# Reading an antibody interface with a Bacillota adhesin

The starting design is an antibody Fv that sits against a loop and an adjoining helix of an adhesin from Bacillota. The target sequence may represent only one domain of that protein.

Target: MQHVIKNDITQEQIDILRSMKGASSLNLYIDEVGEFALNLVIESPDRKISIKNIPNNASDGNEYPKLKIEHTTTLSPDYKLIYVGKNLEDILILKDMATWKNNDINWIVEVDIGIKLVFQQEEFLLLAQDSLAGFLKLFRLNKMTPVDKIVEDYWSMKTDKVDSLISEEMKI

Starting design: VH: QVQLQESGPGLVKPSQTLSLTCSFSGFSLDTYRVVAGWIRQPSGKGLEWLAHIYWDDDTDYNPSLKSRLTISKDTSKNQVSLKITSVTAADTAVYFCAHYNQWKMRYEYWGQGTLVTVSS VL: DIQMTQSTSSLSASVGDRVTITCRASQSIDDNLNWYQQKPGKAVKLLIYYAKKLQSGVPSRFSGSGSGTDYTLTISSLQQEDFATYFCQQWYSEDATFGQGTKLEIK

Predicted complex (target, then binder):
Amino acid sequence: MQHVIKNDITQEQIDILRSMKGASSLNLYIDEVGEFALNLVIESPDRKISIKNIPNNASDGNEYPKLKIEHTTTLSPDYKLIYVGKNLEDILILKDMATWKNNDINWIVEVDIGIKLVFQQEEFLLLAQDSLAGFLKLFRLNKMTPVDKIVEDYWSMKTDKVDSLISEEMKI
Amino acid sequence: QVQLQESGPGLVKPSQTLSLTCSFSGFSLDTYRVVAGWIRQPSGKGLEWLAHIYWDDDTDYNPSLKSRLTISKDTSKNQVSLKITSVTAADTAVYFCAHYNQWKMRYEYWGQGTLVTVSS
Amino acid sequence: DIQMTQSTSSLSASVGDRVTITCRASQSIDDNLNWYQQKPGKAVKLLIYYAKKLQSGVPSRFSGSGSGTDYTLTISSLQQEDFATYFCQQWYSEDATFGQGTKLEIK
């Protein structure tokens, strides 16, 4: 028996996210929930987009990362401004493929687990969390941040033993 | 297959500049998040990190040696170079190049090393 | 300036022995510790990363443990090819610092 989960973001969502490149200024907002967030809003002078991790229930009864990027017109006053940036140079999608076996059942899971935002002086990783509530966590990256360790923490919550984990970045 | 190979002068006189080159094959130094570095080992001693150069040409140096070190990259030749100025006998060592992915924070690939002796 | 100390510079053991090698950091490094194996005239080989994770292709007789400032490499049943020098390396700070090494010799 085999579970196959595939939660890639769509080309339309990629195009929305890519449209934020080249803006003269970008603001990042989050709705902090303890150390997590439910939503990241990226605001340019003429538009806002929202990034969420959608609560879901896969064929095995578990939640897996399911990112949703969409235009928005609203920004709640409860959101916190965490960064004012210039020159969003690159956006990368962090794509994971994990496989494992338990009791003769195989898992093949392909997900977009995170989005990286590369500004001229700062770099952020927005990463899906294992919460069943659709949590995100935002990391401010530097040259010393062990990103593969951070990503592997997600998978350790799903299974004690991943047979294969392939993580790739796709520049958009 | 990733391979790294150091080349150097073998023998250098005190006060001269030591120049080393590392040739990379099986991947490109322009690869996103690839970092190349130099590490040395004096005879019978431990390893000492010297310098890193990043895919985006940023550099980091060991603070105790920074004034004497220059790391550079030639992406058309897929090579990384290190210069050490004003050498003394203390610079006698086996010199290794190594590389890592910045997000993995571990030297996954090393060359076999090249011995440089500083002697008058 | 994070200093890495391997208090034992050399250790004698026999094939089949269980061997432990220790490493102490001058401050907490949050498991940002690698273990390497060096044999004379050979390239250095990565064994363990993030204190406990086994590098691909490394035999399962190698394992890492510890936290905070105190870390241990264990070889559960020493093999002939395991006689080498072992060193730890922290990468919590930018100046990636190595321990001075522990040489494992045939008894």

All structures here are computed, as is every verdict on whether a change helps, harms or preserves binding; nothing was measured. Numbering runs sequentially along each chain, without an antibody scheme, and binder residues are marked VH or VL.

CDR-H3 occupies the middle of the site. VH W103 lies against target L94, V147 and E169 and makes backbone hydrogen bonds to V147 and D148, while VH R106 pairs with target D148. In CDR-H2, VH Y54, D58 and D60 gather around target K143. VH M105, VL W91 and VL E94 surround target M144, and VL Y50 and K53 meet the helix. CDR-H1 reaches toward target L92, K116 and E123.

Each mutant is built from and compared with the reference, the best design so far, which at first is the starting design.

## CDR-H3 and its neighbours along the target loop

VH M105L is predicted to bind better and becomes the reference. The methionine in CDR-H3 touches target M144 and P146, whereas the leucine in this model touches only M144. Added contact therefore does not explain the gain. Leucine is branched and less flexible, so it may settle against this nonpolar patch at a lower cost.

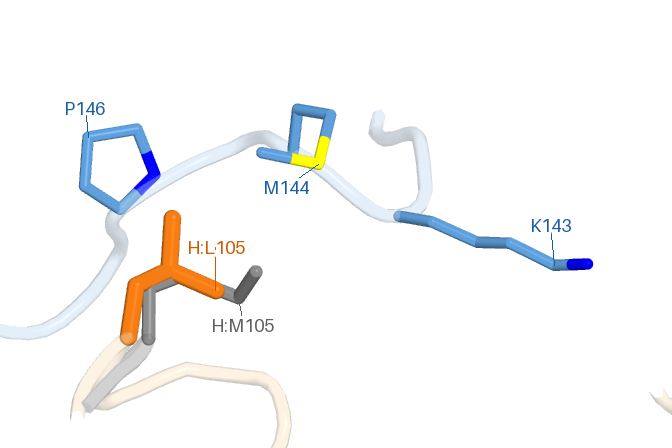
VH M105L is shown with target K143, M144 and P146, with the old side chain gray, the new one orange and target residues blue. Here and below, any dashes link polar atoms that lie close in one sampled model; the text follows the consensus of the predictions, so the two can differ.

Next door, VH K104S is predicted to be strongly deleterious and is not kept. The lysine rests against target D148, and with serine the antibody cannot be placed reliably. Losing a long, positive side chain beside an aspartate could matter in this background, but there is no dependable structure to confirm it.

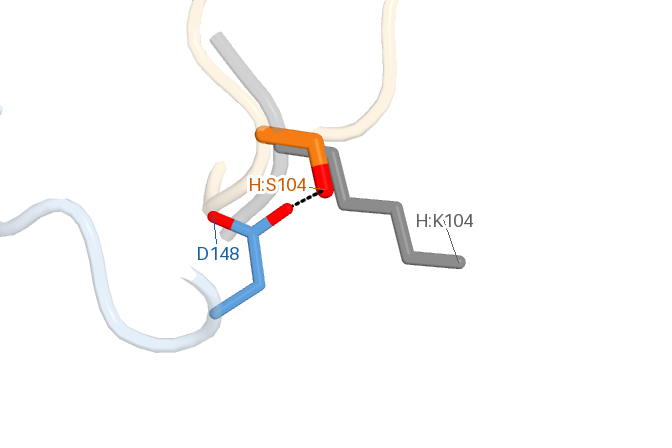
VH K104S is shown beside target D148.

Combining VH D60A and K104S with VL S93T and E94Y is predicted to be neutral, so the reference stays. VH A60 gives up the salt bridge to target K143, but VH D56 forms one and VH W55 moves against that lysine. VH S104 hydrogen-bonds to target D148. VL Y94 lies on target M144 as the glutamate did, and VL T93, like the serine, only grazes it. The cost of VH K104S evidently depends on its company, although no single partner can be credited with offsetting it.

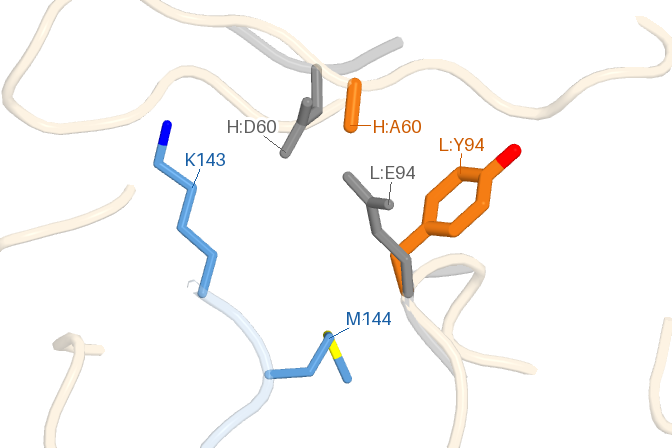
VL E94Y and VH D60A appear with target K143 and M144.

## CDR-H1 and the light-chain contacts

VH R33K and Y54Q together with VL W91M leave predicted binding about the same and are not adopted. VH K33 preserves the salt bridge to target E123 without the arginine's close approach to the positive target K116. VH Q54 loses most of the tyrosine's contact with target K143, while VL M91 still covers target M144. VH W103 adds packing against target D148 and S167. Small gains and losses may be cancelling.

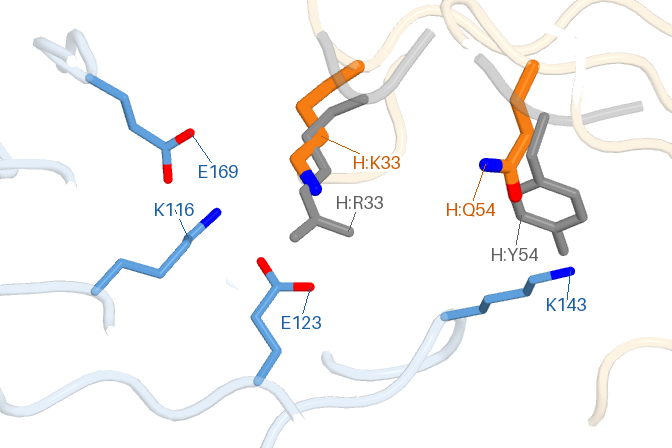
VH R33K and Y54Q are shown with target K116, E123, K143 and E169.

For VH Y32K, the prediction is neutral and the reference is unchanged. In the reference, this CDR-H1 tyrosine leans on target L92 and E169. The lysine abandons that packing and sits near the like-charged target K116. That this is tolerated suggests the ring contributes little.

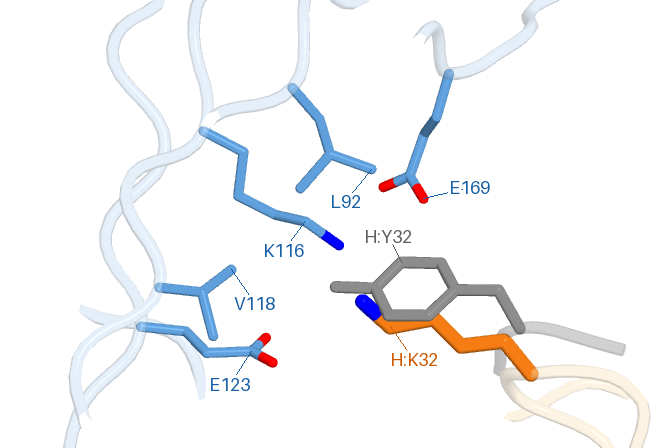
VH Y32K is shown among target L92, K116, E123 and E169.

A mutant carrying VH W103Q with VL Y50D, W91R and E94I is predicted to bind far worse and is discarded. No reliable pose emerges, so only the old contacts offer clues. The substitutions remove aromatic rings from target V147 and E169 (VH W103), from P146, D148 and K149 (VL Y50), and from M144 (VL W91), which VL E94 also touches. Lost packing and a new acid near target D148 are plausible causes, but they cannot be separated.

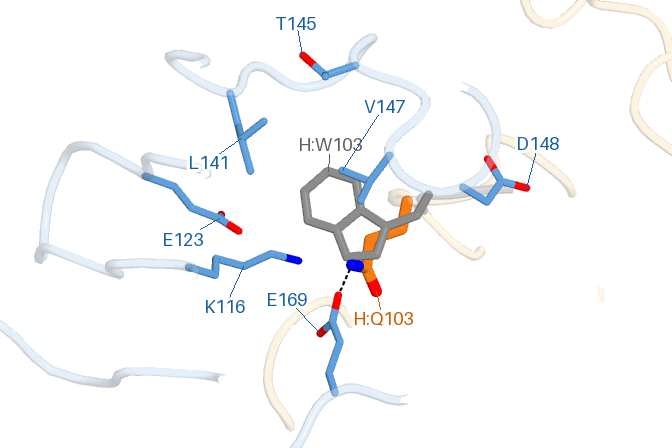
VH W103Q is shown with target K116, V147, D148 and E169.

On its own, VL Y50F is predicted to be deleterious, so the tyrosine stays. Phenylalanine in this CDR-L2 position still lies against target P146 and K149 but loses both the hydrogen bond and the packing with D148. VH W103 gains a backbone hydrogen bond to target V147, apparently without making up the difference. Since the substitution removes only a hydroxyl, that group seems useful here.

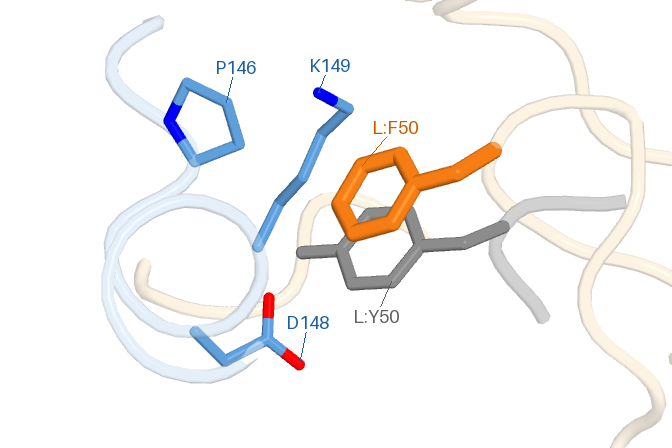
VL Y50F appears beside target P146, D148 and K149.

VH Y32R makes no appreciable difference to predicted binding and is not carried forward. Arginine trades the ring's packing on target L92 and E169 for a salt bridge to E123, while also approaching K116. With tyrosine, lysine and arginine all faring alike, this position looks permissive.

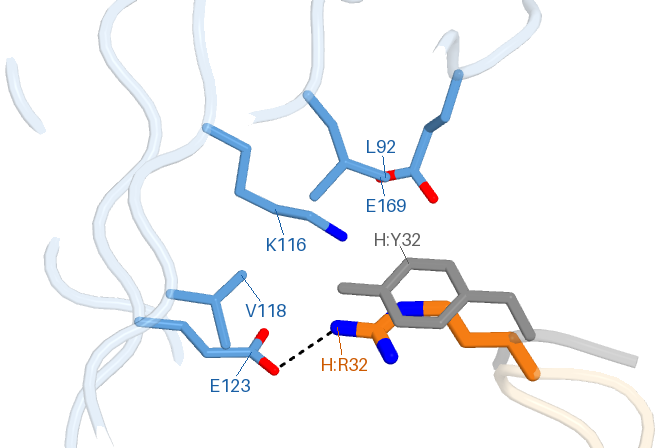
VH Y32R is shown among target L92, K116, E123 and E169.

With VH R33Y, VH W103R and VL W91M, the design is predicted to bind better, and all three enter the reference. VH Y33 gives up the salt bridge to target E123, but it replaces a like-charge encounter with a hydrogen bond to K116, and it both touches and hydrogen-bonds to E169. VH R103 retains the packing on target V147 and the backbone bond to D148 and adds a salt bridge to E169, though it is itself near K116. VL M91 remains on target M144.

A reasonable inference is that the new arrangement better complements the oppositely charged target K116 and E169. The mutant does not isolate any one substitution's contribution.

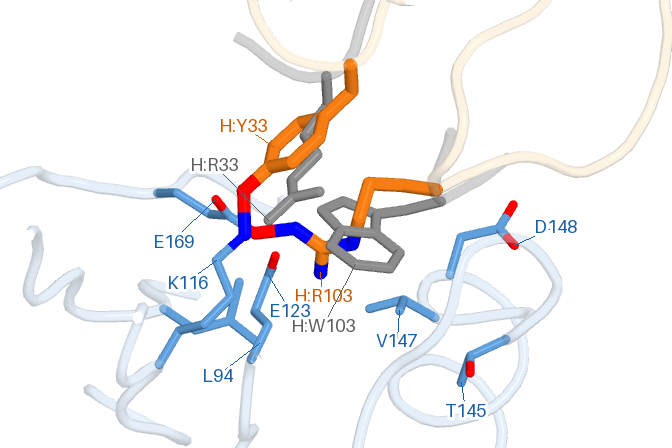
VH W103R and R33Y are shown with target K116, E123, V147, D148 and E169.

## Around target K143, P146 and D148

VL N32Y, in CDR-L1, is predicted to bind far worse and is dropped. The asparagine only brushes target P146, and tyrosine makes fuller contact there. Elsewhere, however, VH Y33 and R103 switch their polar interactions from target E169 to E123, and VL M91 leaves target M144. The bulky ring may shift the whole antibody, so a local gain in contact needs to be read against the rest of the interface.

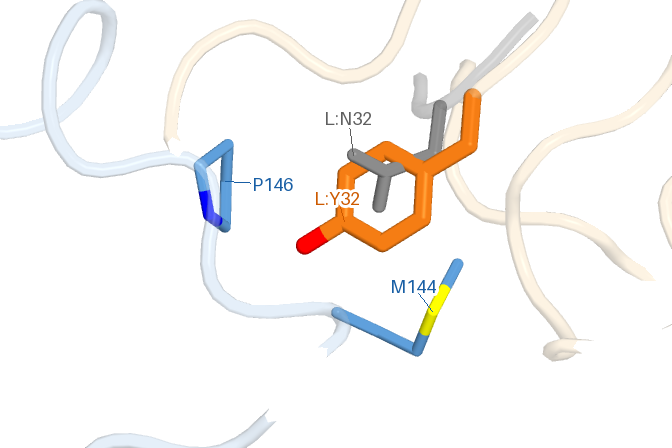
VL N32Y is shown with target M144 and P146.

The combination of VH Y54H, D58N and Q102Y is predicted to be highly deleterious and is set aside. All three original residues engage target K143, the aspartate through a salt bridge and the others through packing. The mutant has no trustworthy placement. Removing a charge while reshaping the surroundings of that lysine may be more than the site can absorb.

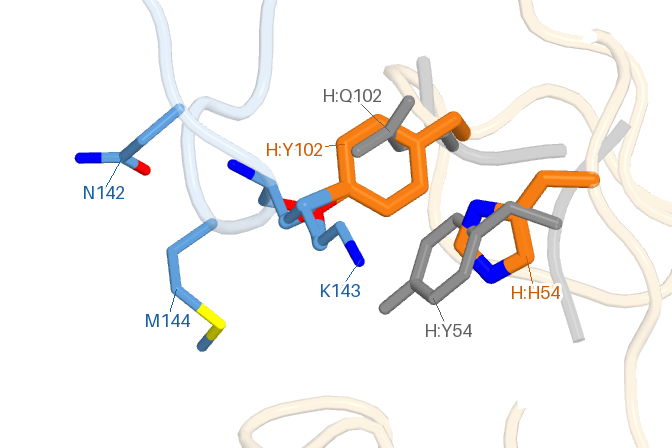
VH Q102Y and Y54H appear with target N142, K143 and M144.

When VH R103W and R106H are joined by VL M91L, predicted binding is much worse, and the reference holds. The substitutions remove the arginines that pair with target E169 and D148 and alter a side chain on M144; the new contacts cannot be established. Tryptophan at VH 103 is compatible with the earlier designs' pose, so its return alone is not an obvious explanation for so large a loss.

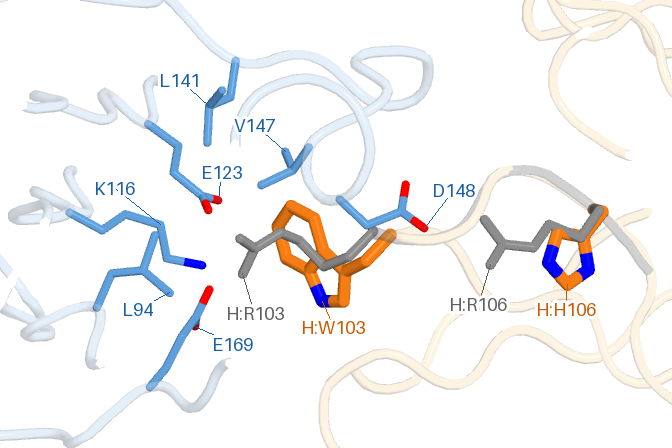
VH R103W and R106H are shown near target K116, V147, D148 and E169, with the mutant laid onto the earlier design's pose.

VH Y33N and Q102D with VL Y50E and M91I are predicted to be strongly deleterious as a group, and none is kept. In the reference, these positions touch target K116 and E169, K143, the start of the helix, and M144, respectively. The mutant finds no convincing orientation. A glutamate at VL 50 might repel target D148, but the lost tyrosine rings could equally be responsible.

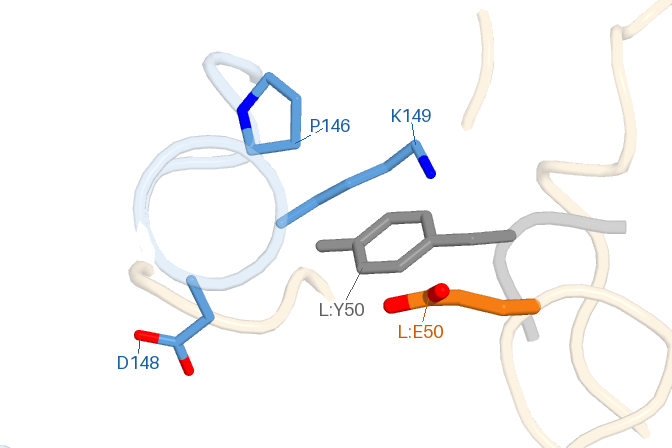
VL Y50E is shown beside target P146, D148 and K149.

## CDR-H3 and the surrounding loops

The reversion VH L105M is predicted to bind worse, so leucine remains. In this background both side chains reach target M144 and P146, but with methionine, VL M91 loses its contact with target M144. Leucine is thus favored in both directions of the swap, perhaps because its shape fits better among the residues around this patch.

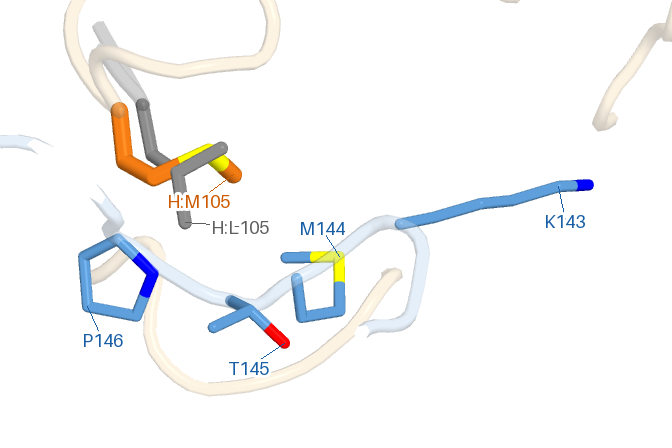
VH L105M is shown with target K143, M144, T145 and P146.

For VH R106K, the predicted effect is deleterious, and arginine is retained. Arginine forms a salt bridge with target D148, whereas lysine makes no persistent contact with the target. Charge alone seems insufficient here, and arginine's longer reach and broad guanidinium group may account for the difference.

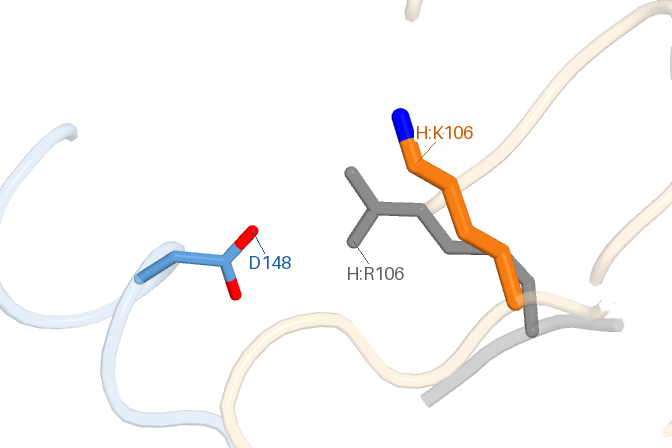
VH R106K appears beside target D148.

A mutant with VH Y54T, D60Q and L105W plus VL E94M is predicted to bind much worse and goes no further. It cannot be positioned with confidence. The first two substitutions remove a ring and a charge from beside target K143, and the others change residues lying on M144. Tryptophan may crowd that patch, but this remains a guess among simultaneous changes.

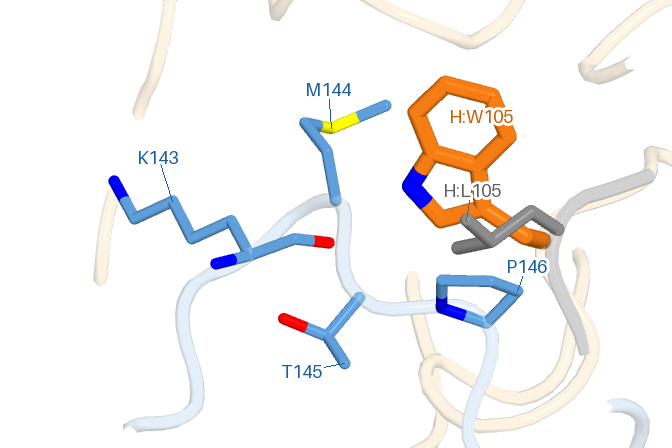
VH L105W is shown near target K143, M144 and P146, with the mutant laid onto the earlier design's pose.

Together, VH L29I, T31A and K104S and VL N32L are predicted to be beneficial, and this mutant becomes the reference. VH positions 29 and 31 have no consistent target contact before or after. VH S104 rests on target D148 as the lysine did, and VL L32 sits against target P146, which asparagine only skimmed. VH R103 gains a backbone hydrogen bond to target V147, along with packing and a salt bridge to D148. Meanwhile VH R106 loses its salt bridge to target D148, and VL Y50 loses its hydrogen bond to that aspartate and its contact with target P146.

Target D148 has, in effect, changed partners. Leucine may cover the proline without the disturbance seen with tyrosine, but the improvement can only be assigned to the set.

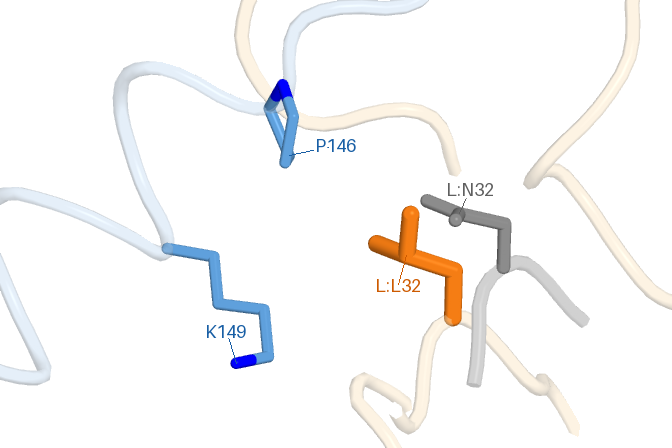
VL N32L is shown with target P146 and K149.

## The whole interface

This last reference is the best design overall. It carries VH L29I, T31A, R33Y, W103R, K104S and M105L, with VL N32L and W91M. It is predicted to bind far better than the starting design, and its modelled interface is moderately confident.

Final design: VH: QVQLQESGPGLVKPSQTLSLTCSFSGFSIDAYYVVAGWIRQPSGKGLEWLAHIYWDDDTDYNPSLKSRLTISKDTSKNQVSLKITSVTAADTAVYFCAHYNQRSLRYEYWGQGTLVTVSS VL: DIQMTQSTSSLSASVGDRVTITCRASQSIDDLLNWYQQKPGKAVKLLIYYAKKLQSGVPSRFSGSGSGTDYTLTISSLQQEDFATYFCQQMYSEDATFGQGTKLEIK

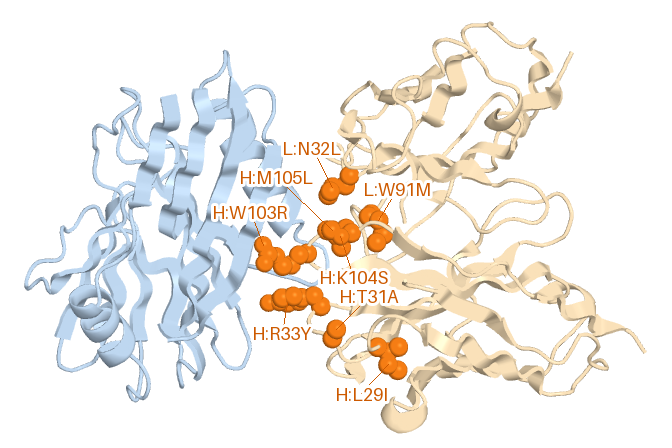
The final complex is shown with the target pale blue, the binder pale orange and the side chains that differ from the start as orange spheres.

The predictions favor a CDR-H3 whose backbone hydrogen-bonds to target V147 and D148. In the best combination, arginine at VH 103 reaches both target D148 and E169, while tyrosine at VH 33 links target K116 and E169. Over target M144 and P146, they favor medium-sized nonpolar side chains. Leucine at VH 105 has the most direct support, whereas VL L32 and M91 are supported only in combinations.

Target K143 is best served in these models by acids and packing partners, namely VH D58, D60, Y54 and Q102. Along the helix, VL Y50 lies on target K149 and VL K53 pairs with target E152. Single substitutions favor tyrosine over phenylalanine at VL 50 and arginine over lysine at VH 106, although neither residue keeps its bond to target D148 in the final model.

VH 32 tolerates positive side chains, and serine at VH 104 depends on its context. The predictions argue against tyrosine at VL 32, and call for caution in replacing several contact residues at once, particularly in combinations that strip both a ring and an acid from target K143 or place an acid beside target D148.